A minibinder for the Actinoplanes friuliensis anti-anti-sigma factor

The starting design is a helical minibinder of 94 residues that lays three helices against a largely hydrophobic, helical face of the anti-anti-sigma factor from Actinoplanes friuliensis. All structures and changes in binding described here are computed, not measured.

Target sequence: MVRVTVSGDVDAGTAPMLDRALQQALDQGQDRLEIDLAGVTHFSCAGLVVLVQTAERCRGDFVVVRTAAAVRRLLRVLDPPPLPSASSEGVTAELRF

Starting design: MSVKERVKKRMRALLAAMVEAKFESAEEIEELISDFAENPDDAGVLLRYRSGPEEREEIDEITKEELEEIVKEIVEEFKEVAKERRKKEEEENN

This is the structural model for those sequences.
Amino acid sequence: MVRVTVSGDVDAGTAPMLDRALQQALDQGQDRLEIDLAGVTHFSCAGLVVLVQTAERCRGDFVVVRTAAAVRRLLRVLDPPPLPSASSEGVTAELRF
Amino acid sequence: MSVKERVKKRMRALLAAMVEAKFESAEEIEELISDFAENPDDAGVLLRYRSGPEEREEIDEITKEELEEIVKEIVEEFKEVAKERRKKEEEENN
Repeated sequence: MVRVTVSGDVDAGTAPMLDRALQQALDQGQDRLEIDLAGVTHFSCAGLVVLVQTAERCRGDFVVVRTAAAVRRLLRVLDPPPLPSASSEGVTAELRF
Repeated sequence: MSVKERVKKRMRALLAAMVEAKFESAEEIEELISDFAENPDDAGVLLRYRSGPEEREEIDEITKEELEEIVKEIVEEFKEVAKERRKKEEEENN
């Protein structure tokens, strides 16, 4: 399992860096990729697109493990993967914007 | 109804759902409008993701230029929604 933790603003300026980090996480070939968005203070359409594209590229499970309430409401428009049960930890990356 | 008009109807519904999810503040609505206007392909990606197989085929049938036109028209419609929301916010702050 790989976990990517994100904090700060996710917008058109930062989304490309998030996209690269998620692509690098997918390239590790793990069967589960988790993203933690609890530290995100702003989340735009650009961020949604990155999550959607990552979910489509992921061969295994792609799961959003935590969000802020406003981000969670926006994600439900797209029916993203459910929050995970507690699982074993793996490789972790942290992104601060 | 044409393929283009069916896609436009579904895109309008998507933007409406996103506006409702963002608590409908004028600033948040204006940001969504700007994001869609500047990135029409992103709007298409999001619409395609929430669509079933037949709807995805319809989205794939329209040209990039048609998608841009659809998004532009919907953005103009939602500018009025943002104006009305900003007016309500000014009234609430009096």

On binder helix 1, Ala17, Met18 and Ala21 cover target Arg73, Leu74 and Val77, while Lys22 hydrogen-bonds to the backbone of target Phe43. On helix 2, Leu32, Asp35 and Phe36 surround target Cys45, and Glu31 hydrogen-bonds to target His42. On helix 3, Asp42, Val45, Leu46 and Tyr49 lie across target Leu48, Val49, Val52, Glu56 and Leu78. Each round makes substitutions in the template, meaning the best binder so far, and is compared with it.

Round 1 makes Lys22→His + Leu46→Phe, which is predicted to hinder binding greatly. The variant cannot be placed reliably on the target, so its contacts are unknown. Phenylalanine may crowd the site that leucine fills among target Leu48, Val49 and Leu78, but either substitution could be responsible.

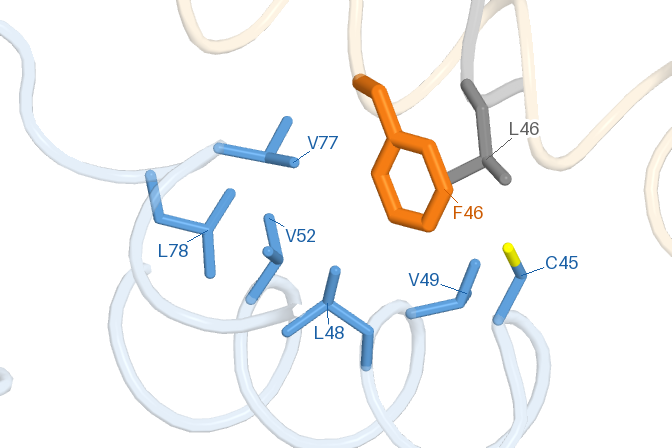
Leu46→Phe near target Leu48, Val49 and Leu78, with the old side chain gray, the new one orange and target residues blue. These views use one predicted model apiece and draw its polar contacts as dashes; the description keeps to bonds found in a majority of the models.

In round 2, the Val45→Phe change hurts predicted binding. Valine touches target Val52, whereas the ring also reaches Val49 and Gln53. Elsewhere, binder Asp35 gains a hydrogen bond to the target backbone and Lys22 loses its own, suggesting that the extra bulk shifts how the binder sits.

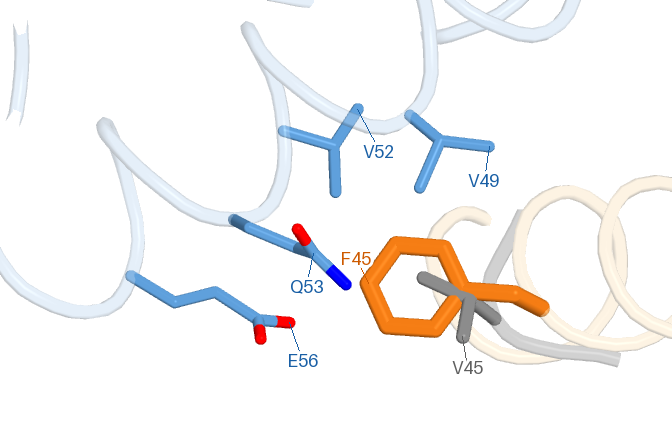
Val45→Phe beside target Val49, Val52 and Gln53.

In round 3, Asp42→Leu is expected to leave the binder holding the target less tightly. Both side chains touch target Val49, and although leucine looks the better chemical match, the contacts do not explain the loss.

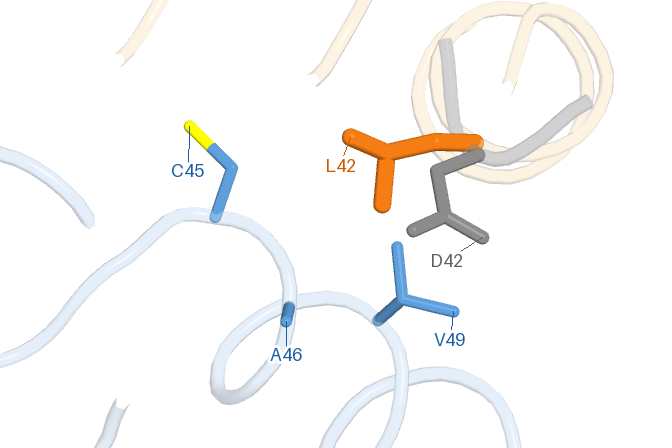
Asp42→Leu near target Cys45, Ala46 and Val49.

For the binder carrying Lys22→Leu in round 4, the modelled association is favored over that of the template. Leucine gives up the hydrogen bond to target Phe43, keeps Leu74 and adds Ala70, so this nonpolar patch probably suits it better than a charged side chain. Binder Asp35 also gains a hydrogen bond to the backbone of target Cys45, while binder Glu31 loses its bond to target His42. This variant becomes the template.

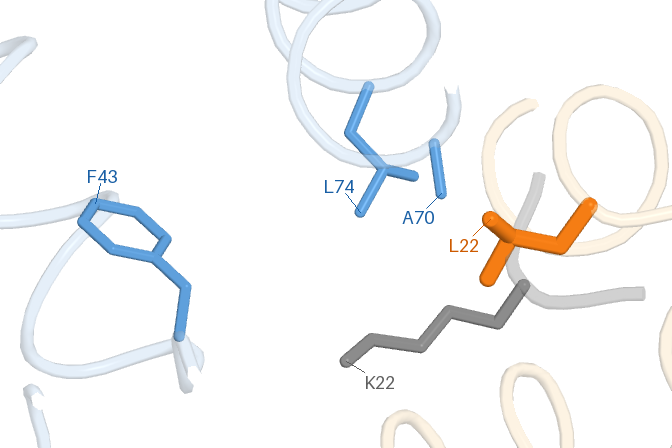
Lys22→Leu among target Phe43, Ala70 and Leu74.

For this binder, Leu32→Arg in round 5 is predicted to hinder binding. Leucine only grazes target Cys45, and arginine makes a hydrogen bond to the backbone of target Phe43. That bond may not repay the cost of drawing a charge partly out of water.

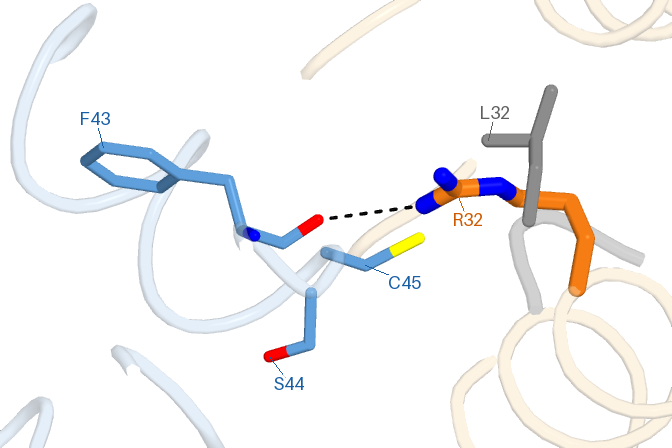
Leu32→Arg beside target Phe43, Ser44 and Cys45.

The Glu31→Arg + Tyr49→Gln change of round 6 hurts computed binding. Arginine turns a glancing contact with target His42 into a hydrogen bond. Glutamine stays against target Val52 and hydrogen-bonds to Glu56, but lacks tyrosine's reach to Leu78. Lost hydrophobic cover may outweigh the new bonds, though the two effects cannot be separated.

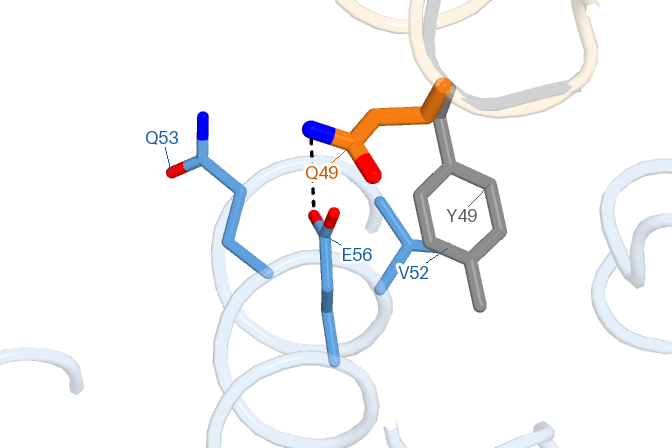
Tyr49→Gln near target Val52, Gln53 and Glu56, with the old binder laid onto the new pose.

In round 7, Met18→Val + Arg56→Lys is expected to leave the binder bound far less tightly. Binder position 18 trades target Leu74 for Cys45 and Val77. On binder helix 4, Arg56 forms a salt bridge with target Glu56, whereas lysine finds no lasting partner. The backbone of binder Ala21 also loses a hydrogen bond to target Arg73. Either shortened side chain could account for the result.

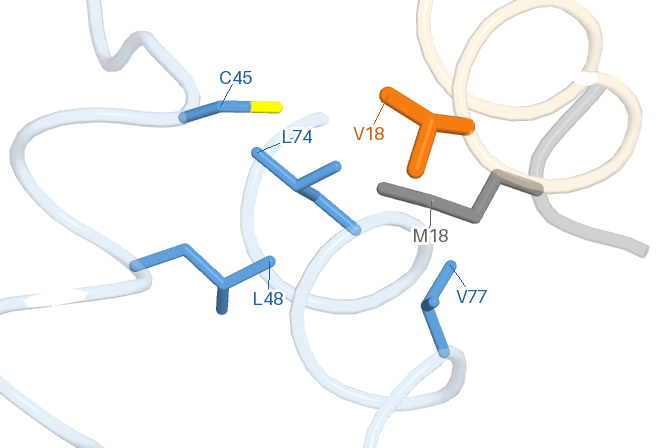
Met18→Val among target Cys45, Leu48, Leu74 and Val77.

For the binder carrying Phe36→Ile + Val45→Ile in round 8, predicted association is about on par with the template, which is kept. Binder position 36 still meets target Cys45, and position 45 still meets target Val49 and Gln53. Both sites appear to tolerate this exchange of hydrophobic side chains, at least in combination.

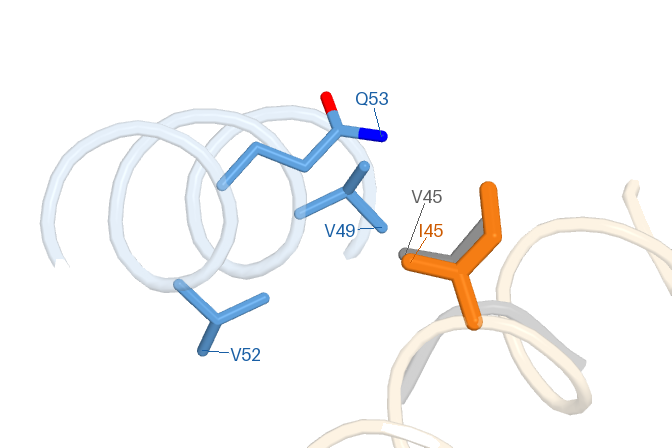
Val45→Ile beside target Val49, Val52 and Gln53.

Round 9 makes Leu46→Arg + Arg56→Trp, which is predicted to hinder binding severely. No dependable model of the complex emerges. In the template, Leu46 nestles among target Leu48, Val49, Val52 and Leu78, a poor setting for a charge, and tryptophan cannot preserve the salt bridge to target Glu56. Both may contribute.

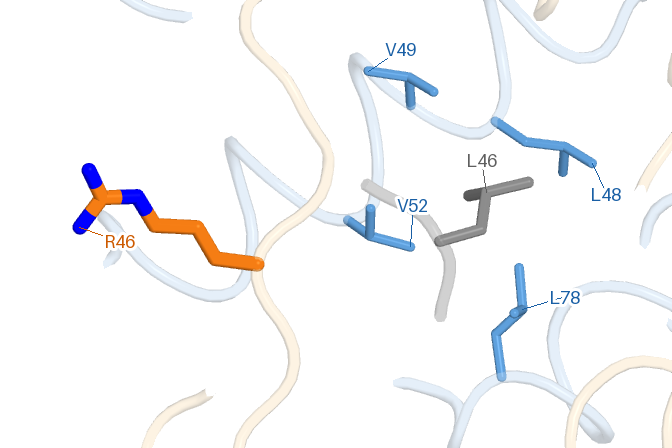
Leu46→Arg among target Leu48, Val49, Val52 and Leu78, with the variant laid onto the earlier design's pose.

The Ala21→Leu + Glu31→Ala change of round 10 hurts modelled binding badly. Binder Ala21 lies against target Arg73 and bonds to it through the backbone, while leucine meets target Arg76 instead. Binder position 31 loses its light touch on target His42, and binder Met18 leaves target Leu74. Added bulk may displace helix 1, but removing the glutamate could also matter.

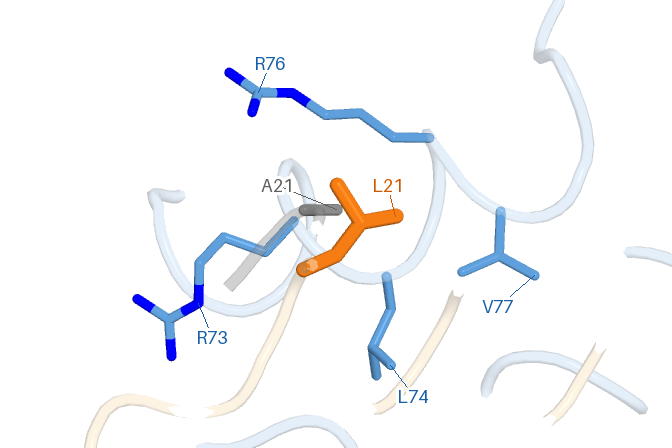
Ala21→Leu near target Arg73, Leu74, Arg76 and Val77.

In round 11, Asp35→Tyr is expected to leave the binder holding the target more tightly. Aspartate touches target Ser44 and Cys45 and bonds to the latter's backbone, whereas tyrosine lies over target Cys45 and Ala46. A ring covering these small side chains plausibly buries more nonpolar surface. Binder Met18 also shifts from target Leu74 to Cys45, and binder Glu31 regains its bond to target His42, though near the like charge of target Asp11. The variant is the new template.

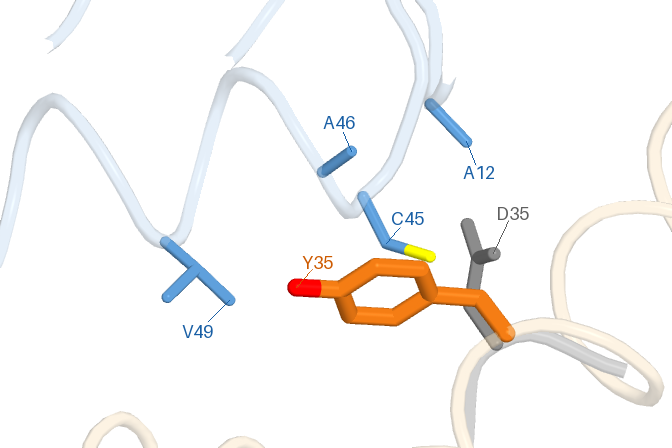
Asp35→Tyr near target Cys45, Ala46 and Val49, with the old binder laid onto the new pose.

For the binder carrying Leu22→Phe in round 12, computed association is disfavored relative to the template. The ring meets target Leu74 just as leucine does and finds no new partner. It may fit less comfortably, but the contacts give no clear reason.

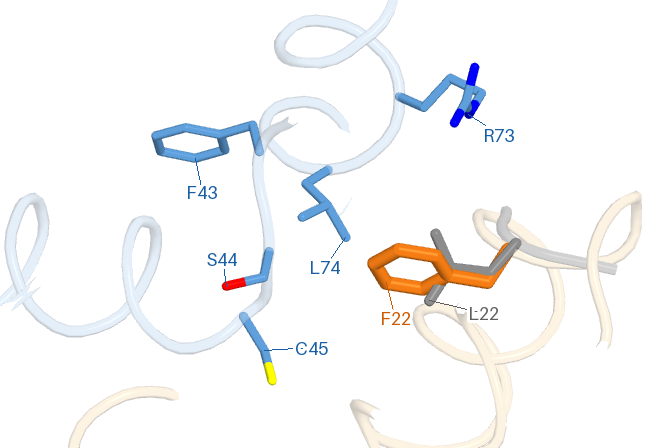
Leu22→Phe near target Phe43, Arg73 and Leu74.

For this binder, Met18→Phe + Ala37→Lys in round 13 is predicted to help binding. Methionine touches target Cys45 and Val77, and phenylalanine adds Leu48 and Leu74, spanning the hydrophobic surface between the target helices. Binder position 37 makes no persistent target contact before or after. The ring is thus the likelier cause, although neither substitution is tested alone. Both enter the template.

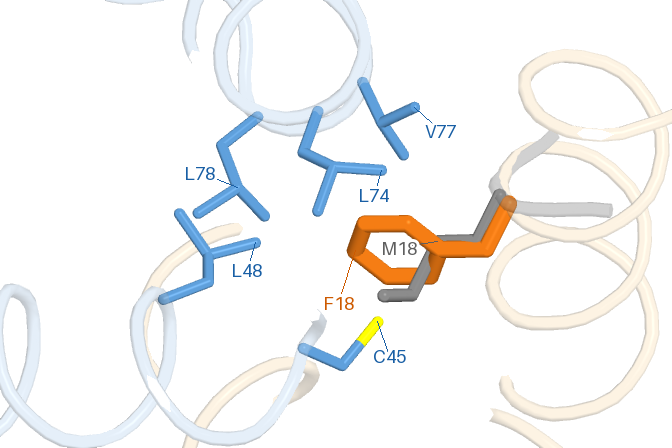
Met18→Phe among target Cys45, Leu48, Leu74 and Val77.

In round 14, the Asp42→Phe change hurts predicted binding greatly. Like aspartate, the ring touches target Val49, which binder Tyr35 now also reaches, so the contacts leave the loss unexplained. Since leucine also fares poorly here, the small, charged aspartate may serve the binder's own helix or its exposure to water.

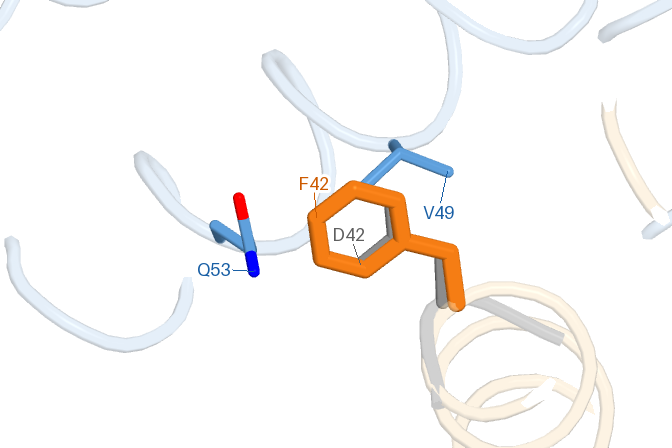
Asp42→Phe beside target Val49 and Gln53.

In round 15, Leu22→Lys is expected to leave the binder bound far less tightly. Leucine rests on target Leu74, and with lysine restored the binder's placement becomes uncertain. This agrees with the preference for leucine in round 4, and the larger penalty suggests that the remodelled interface accommodates lysine less well than the starting one.

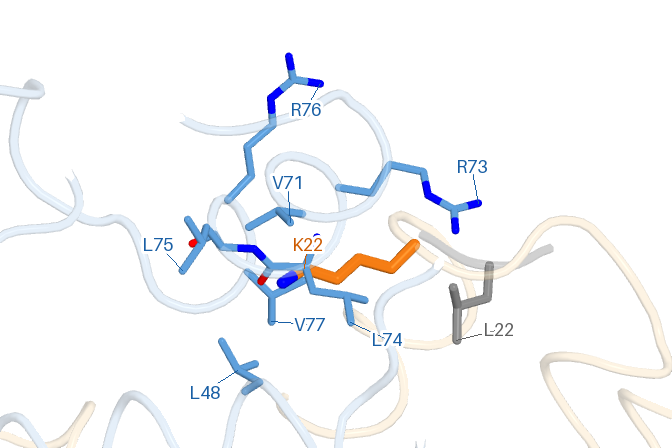
Leu22→Lys near target Arg73, Leu74 and Val77, with the variant laid onto the earlier design's pose.

For the binder carrying Leu46→Asn in round 16, predicted association is strongly disfavored relative to the template. Leucine sits against target Leu48, Val49 and Val52, while the variant yields no trustworthy arrangement. This substitution isolates position 46, where a short polar amide probably cannot replace a buried hydrocarbon.

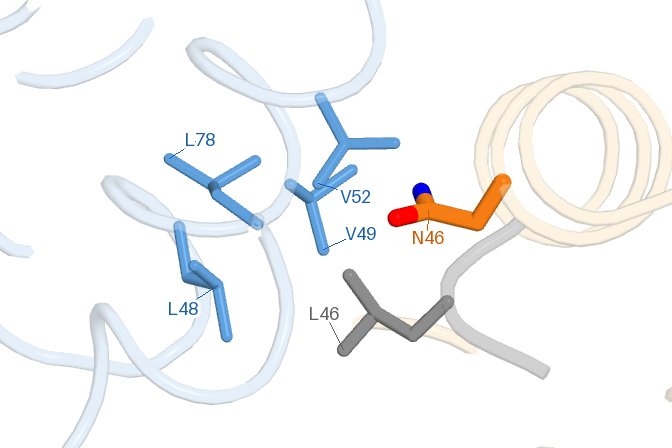
Leu46→Asn among target Leu48, Val49, Val52 and Leu78.

The best design overall is the template from round 13, carrying Met18→Phe + Lys22→Leu + Asp35→Tyr + Ala37→Lys. It is predicted to bind far better than the start, and its interface is modelled with confidence.

Final design: MSVKERVKKRMRALLAAFVEALFESAEEIEELISYFKENPDDAGVLLRYRSGPEEREEIDEITKEELEEIVKEIVEEFKEVAKERRKKEEEENN

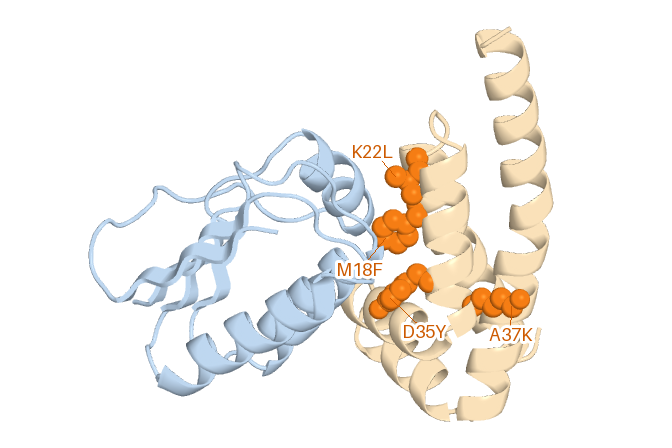
The final complex, with the target pale blue, the binder pale orange and the side chains that differ from the start as orange spheres.

The predictions favor a binder that covers the target's hydrophobic face with well-sized nonpolar side chains. That means leucine at binder position 46 against target Leu48, Val49 and Val52, leucine at 22 against target Leu74, and tyrosine at 35 over target Cys45 and Ala46. Phenylalanine at 18, bridging the target helices, is favored in company with Lys37. Paired substitutions suggest, less firmly, keeping binder Ala21, Tyr49 and Arg56, and allowing isoleucine at 36 and 45.

The predictions disfavor polar side chains at binder position 46, lysine at 22, arginine at 32, phenylalanine at 22 or 45, and hydrophobic replacements for Asp42. Against this target, an added hydrogen bond or a larger side chain does not by itself improve modelled binding.